# Shaping a minibinder against ThiS

The starting design is a helical minibinder of 94 residues that sits against the strands and adjoining loops of ThiS, a thiamine biosynthesis protein from Akkermansia. All structures here are computed models, and every binding outcome is a prediction drawn from them, not a measurement.

Target sequence: MFLDFSTRCGMVTSAMAAQNEITLNGAPYGLAEPCSVSRLLELLNMNGKPVVVEHNGSALLPQDFSRITVSPGDRVEIVSIVAGG

Starting binder sequence: SEEEREKKAIEKILKKLMKIYNKLRKMKDEKVIVKGMKGIIKILLENIYRVQRRKGLKLLSSPEEIDEIVSEIEEPENAFKIFRALFKLLKAML

The binder's fourth helix supplies much of the interface. Its Lys81 rests on target Val79, Ala85 on Val52 and Val79, Leu86 on Ile81, Leu89 on Val52, and Met93 on Leu61, while its Lys88 forms a salt bridge with target Glu54. From the third helix, binder Ile69 and Glu72 meet target Ile81 and Ala83, respectively. In a binder loop, Leu57 lies against target Gln63, and Leu59 against target Pro50 and Ile81.

Each candidate is made from the running best, initially this design, and compared with it. All replacements are in the binder.

## 1. E30P

Binder Glu30, in the second helix, has no lasting contact with the target. With proline here, the candidate ranks about the same, and the starting design stays. Pro30 makes no contact either, which probably explains the indifference.

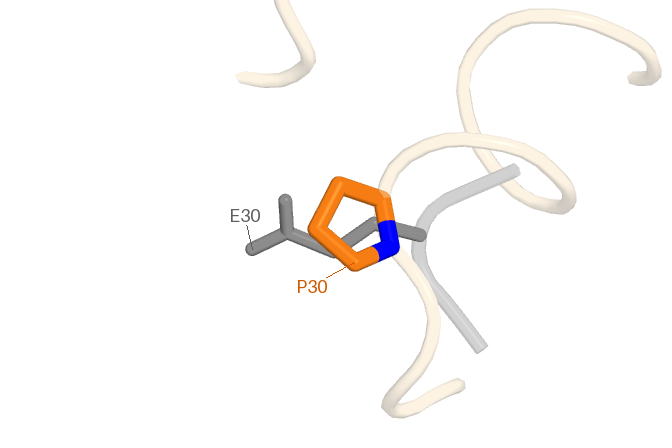
E30P, with the old side chain in gray and the new in orange; target residues, blue in close-ups, are too distant to be drawn here. Each close-up shows one of several predicted models, with close polar atoms joined by dashes; the description keeps to bonds found in a majority of the models.

## 2. E65L

Leucine replaces binder Glu65, a third-helix residue that grazes target Pro50. Predicted affinity is essentially unchanged, and the replacement is not kept. Leu65 only brushes target Val82, so its hydrophobic surface probably goes largely unused.

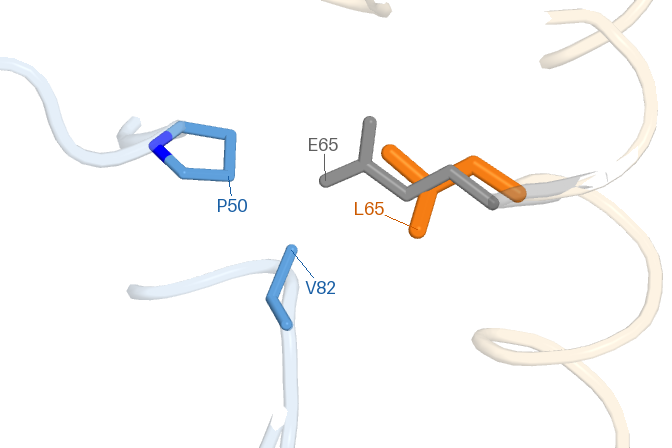
E65L beside target Pro50 and Val82.

## 3. I69V/L89M

This pair shortens binder Ile69, which lies on target Ile81, and puts methionine in place of binder Leu89, which lies on target Val52. The candidate ranks far worse and is dropped. The binder can no longer be placed reliably, so there are no new contacts to interpret. A shorter side chain and a more flexible one could each loosen the hydrophobic fit, but their effects are not separated.

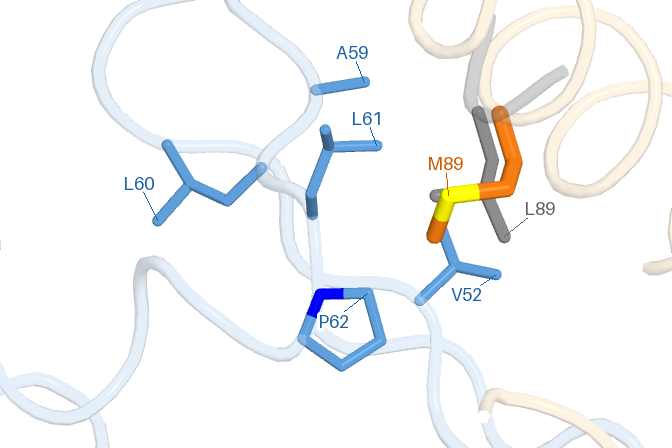
L89M with target Val52, Ala59, Leu60, Leu61 and Pro62.

## 4. A85N

Binder Ala85, whose methyl group meets target Val52 and Val79, becomes asparagine. The replacement is predicted to impair binding severely, and the model settles on no dependable arrangement. A larger, polar amide probably finds neither room nor hydrogen-bond partners against these valines. Alanine stays.

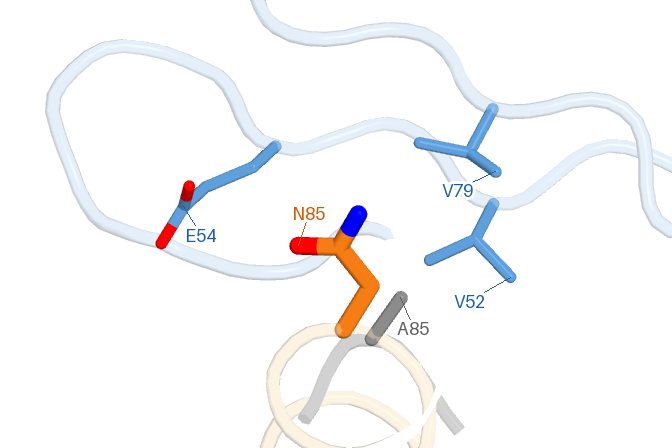
A85N near target Val52, Glu54 and Val79.

## 5. L59F

In the binder loop, Leu59 touches target Pro50 and Ile81. With phenylalanine in its place, predicted affinity increases, and this candidate becomes the running best.

Phe59 keeps target Pro50 and, in place of Ile81, reaches Val51, Val52 and Pro62. The broad ring probably covers this nonpolar patch more fully than leucine can, and proline rings are generally good partners for aromatic side chains.

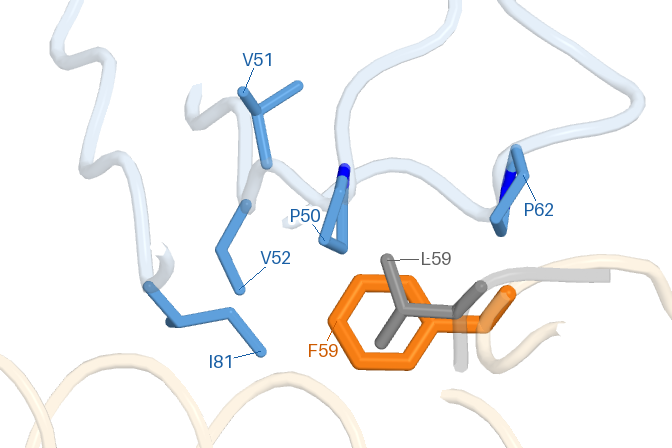
L59F among target Pro50, Val51, Val52, Pro62 and Ile81.

## 6. L45F/I69V

Binder Leu45, in the second helix and without a regular target contact, becomes phenylalanine, while binder Ile69, on target Ile81, becomes valine. The pair ranks worse and is set aside.

Both Phe45 and Val69 lie against target Ile81, so the contacts do not explain the decline. Gaining a contact evidently need not improve a design. Valine at 69 has now appeared in two losing candidates, though never alone.

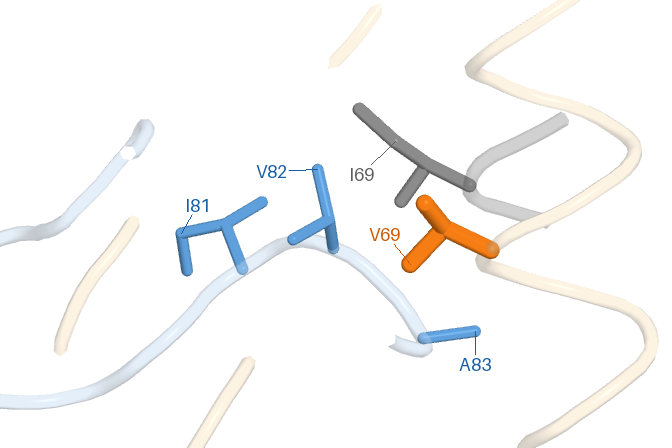
I69V with target Ile81, Val82 and Ala83.

## 7. F59I/K88N

Isoleucine replaces binder Phe59, which covers target Pro50, Val51, Val52 and Pro62, and asparagine replaces binder Lys88, the salt-bridge partner of target Glu54. Predicted affinity decreases, so Phe59 and Lys88 remain.

Ile59 holds only target Pro62, and Asn88 offers Glu54 a hydrogen bond without a complementary charge. Binder Ile82 also loses its contact with target Ile81. Reduced nonpolar coverage and the missing salt bridge are both plausible causes.

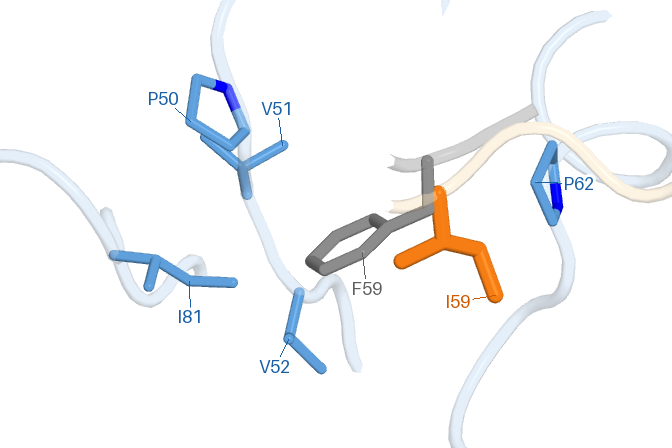
F59I with target Pro50, Val51, Val52, Pro62 and Ile81.

## 8. N22K

Binder Asn22, a first-helix residue that does not engage the target, becomes lysine. The ranking hardly moves, and the running best is retained. Lys22 finds no target partner, so the added charge seems to matter little here.

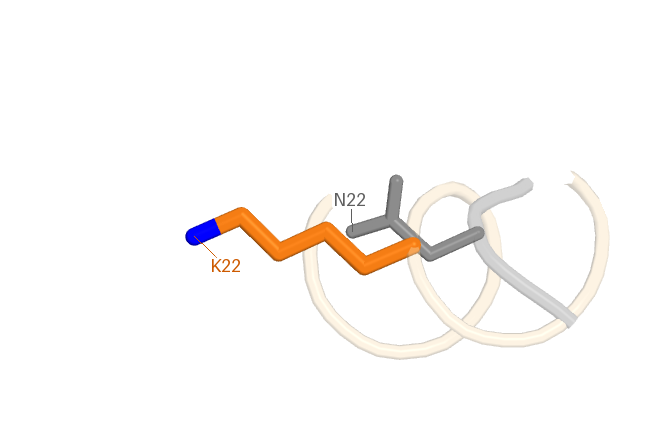
N22K, with no target residue near enough to draw.

## 9. L60I/E65H

Binder Leu60, a loop residue with no consistent target contact, becomes isoleucine, and binder Glu65, lightly touching target Pro50, becomes histidine. Together they are predicted to impair binding, and neither is kept.

Ile60 stays off the target, and His65 only skims target Pro50 and Val82. The losses appear elsewhere: binder Phe59 leaves target Pro62, and binder Ile82 leaves target Ile81. One or both replacements may shift how the loop and helices sit.

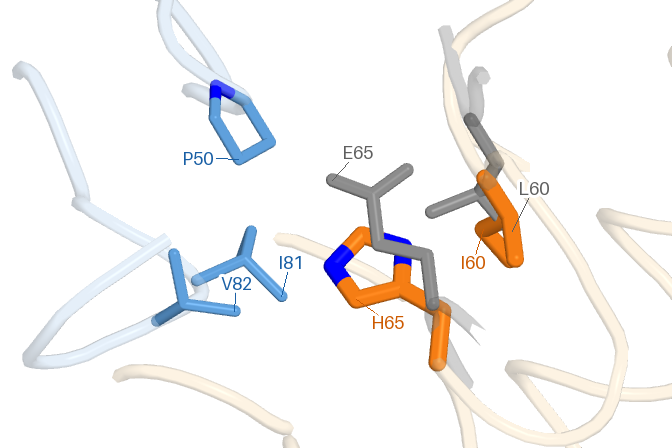
L60I/E65H with target Pro50, Ile81 and Val82.

## 10. K81Y

Binder Lys81 leans on target Val79 from the fourth helix. The candidate with tyrosine here ranks worse, and lysine stays. Tyr81 keeps the Val79 contact and adds a hydrogen bond to target Glu77, so the contacts alone give no reason for the loss. Possibly a positive charge suits the neighborhood of that glutamate better than a neutral ring does.

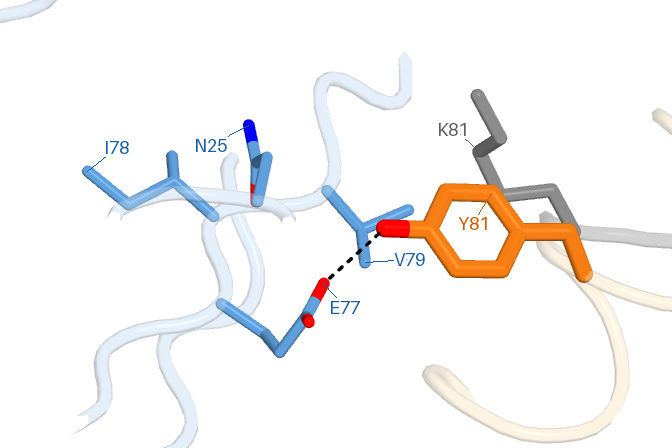
K81Y beside target Asn25, Glu77, Ile78 and Val79.

## 11. F87Y

Binder Phe87 belongs to the fourth helix but makes no sustained contact with the target. Adding a hydroxyl to give tyrosine leaves predicted affinity about level, and the change is not carried forward. Tyr87 also stays clear of the target. Binder Ala92 settles onto target Ala59, without evident benefit.

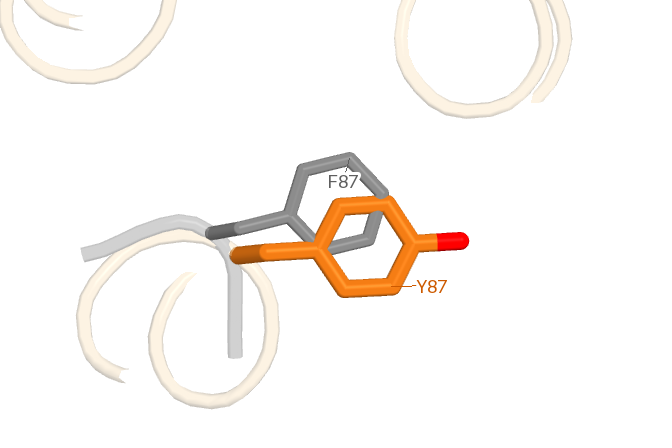
F87Y, with no target residue within drawing range.

## 12. A85F

Phenylalanine replaces binder Ala85 against target Val52 and Val79. Predicted affinity decreases sharply, no trustworthy placement emerges, and the candidate is discarded. Polar asparagine and nonpolar phenylalanine both fare badly here, which suggests that size is the main constraint. The helix probably needs a small residue to lie close to the target strands.

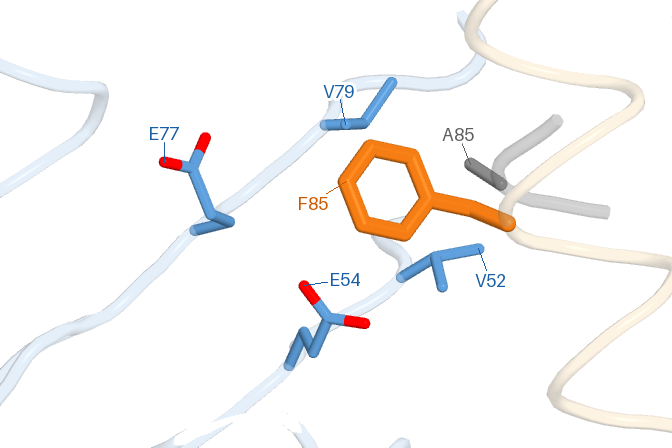
A85F with target Val52, Glu54, Glu77 and Val79.

## 13. A92M

Near the end of the fourth helix, binder Ala92 makes only glancing contact with target Ala59 and Leu61. Methionine at this position ranks worse and is not adopted. Met92 does press against both target residues, so lack of contact is not the explanation. Its long, flexible chain may be costly to order or awkward to fit.

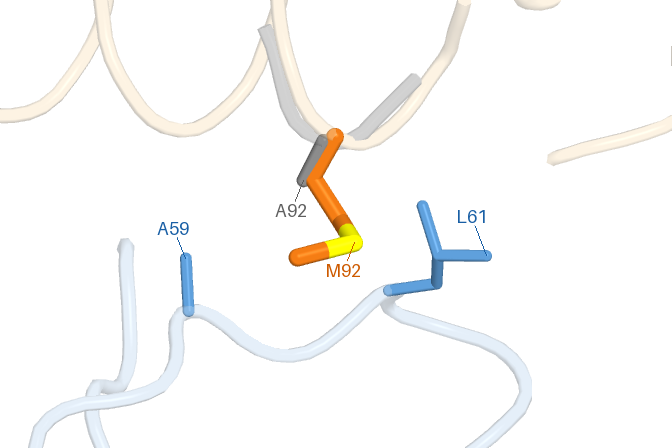
A92M next to target Ala59 and Leu61.

## 14. L60E/L89F

Glutamate replaces binder Leu60, which has no stable target partner, and phenylalanine replaces binder Leu89, which sits on target Val52. The combination is predicted to impair binding greatly, and the running best stands.

The binder's position becomes uncertain. Both candidates that alter Leu89 end this way, hinting that leucine's shape suits Val52. Each carries a second replacement, however, and a charge at binder position 60 could itself disturb the loop.

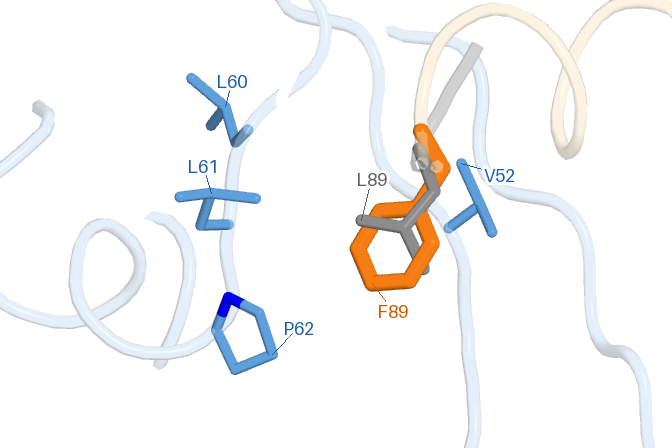
L89F with target Val52, Leu60, Leu61 and Pro62.

## 15. I73Y

Binder Ile73, in the loop between the third and fourth helices, has no persistent contact with the target. Tyrosine here is predicted to improve binding, and I73Y joins L59F in the running best.

Tyr73 forms a hydrogen bond to the backbone of target Ile81, and neighboring binder Glu72 gains one to the backbone of target Ala83. Tyrosine's length and hydroxyl probably let it reach a polar group that isoleucine cannot use. Even a target loop with hydrophobic side chains offers polar partners along its backbone.

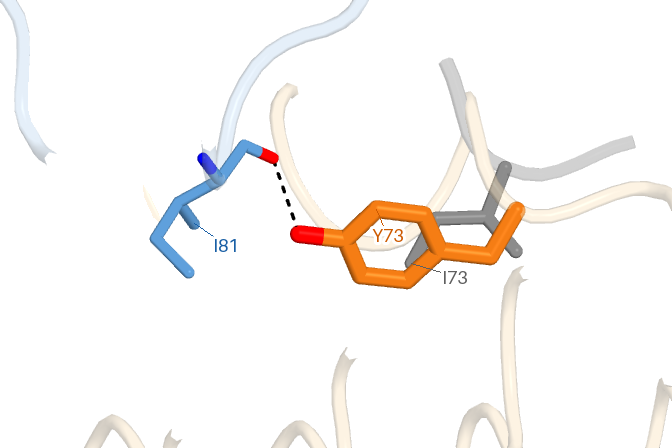
I73Y beside target Ile81.

## 16. L86P/A92M

Binder Leu86, which rests on target Ile81, becomes proline, and binder Ala92, just within reach of target Ala59 and Leu61, becomes methionine. This candidate ranks far worse and is dropped.

Pro86 touches target Val52 instead of Ile81, Met92 only grazes Ala59 and Leu61, and binder Lys88 no longer lies against target Glu54. Proline lacks the backbone amide hydrogen that a helix uses, so distortion of the fourth helix is a likely cause. Methionine was unfavorable alone and may contribute too.

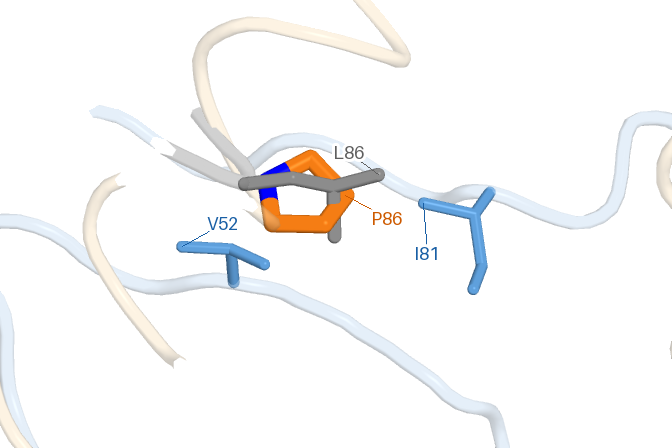
L86P with target Val52 and Ile81.

## 17. I20R/A92V

Arginine replaces binder Ile20, a first-helix residue outside the interface, and valine replaces binder Ala92, with its faint contact to target Ala59 and Leu61. Predicted affinity increases, and both replacements enter the running best.

Arg20 has no regular target contact, whereas Val92 sits firmly against Ala59 and Leu61. Compact valine may fill a space that alanine leaves open and methionine fits poorly. That makes it the likelier contributor, but neither replacement is tested alone.

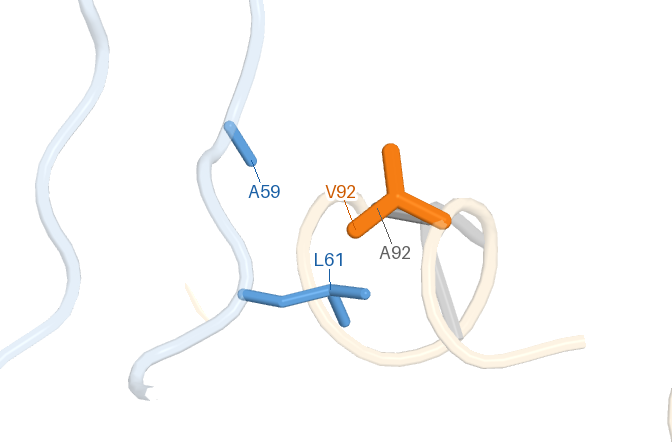
A92V with target Ala59 and Leu61.

## The resulting design and what ThiS favors

The best design overall carries I20R/L59F/I73Y/A92V. It ranks far better than the start, and its interface is modeled with confidence.

Final binder sequence: SEEEREKKAIEKILKKLMKRYNKLRKMKDEKVIVKGMKGIIKILLENIYRVQRRKGLKFLSSPEEIDEIVSEYEEPENAFKIFRALFKLLKVML

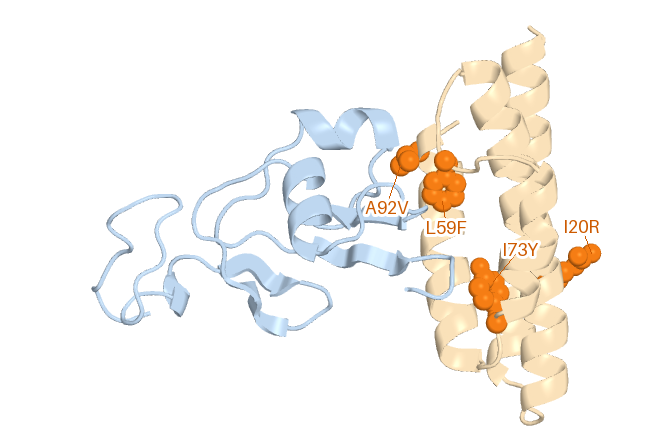
The whole final complex, with the target pale blue, the binder pale orange and the side chains that differ from the start as orange spheres.

The predictions favor a binder that lays an intact helix closely across target Val52, Val79 and Ile81. Binder position 85 needs to stay small, as alanine is, with aliphatic Ile82, Leu86 and Leu89 around it and Ile69 against target Ile81 and Val82. At the helix end, binder Met93 covers target Leu61, and a compact hydrophobic residue at 92 appears to suit target Ala59 and Leu61. In the binder loop, Leu57 meets target Gln63, and position 59 does best with an aromatic ring, which in the final model spans target Pro50, Val51, Val52 and Ile81.

Around this nonpolar center, the favored design keeps binder Lys88 paired with target Glu54, retains lysine at binder position 81, and uses Tyr73 and Glu72 to hydrogen-bond to the backbone of target Ile81 and Ala83.

The predictions argue against larger residues at binder position 85, tyrosine at 81 and methionine at 92. On the weaker evidence of paired replacements, they also discourage proline within the fourth helix, shortening Ile69 and replacing Leu89. Single replacements that stay out of contact with the target make little predicted difference.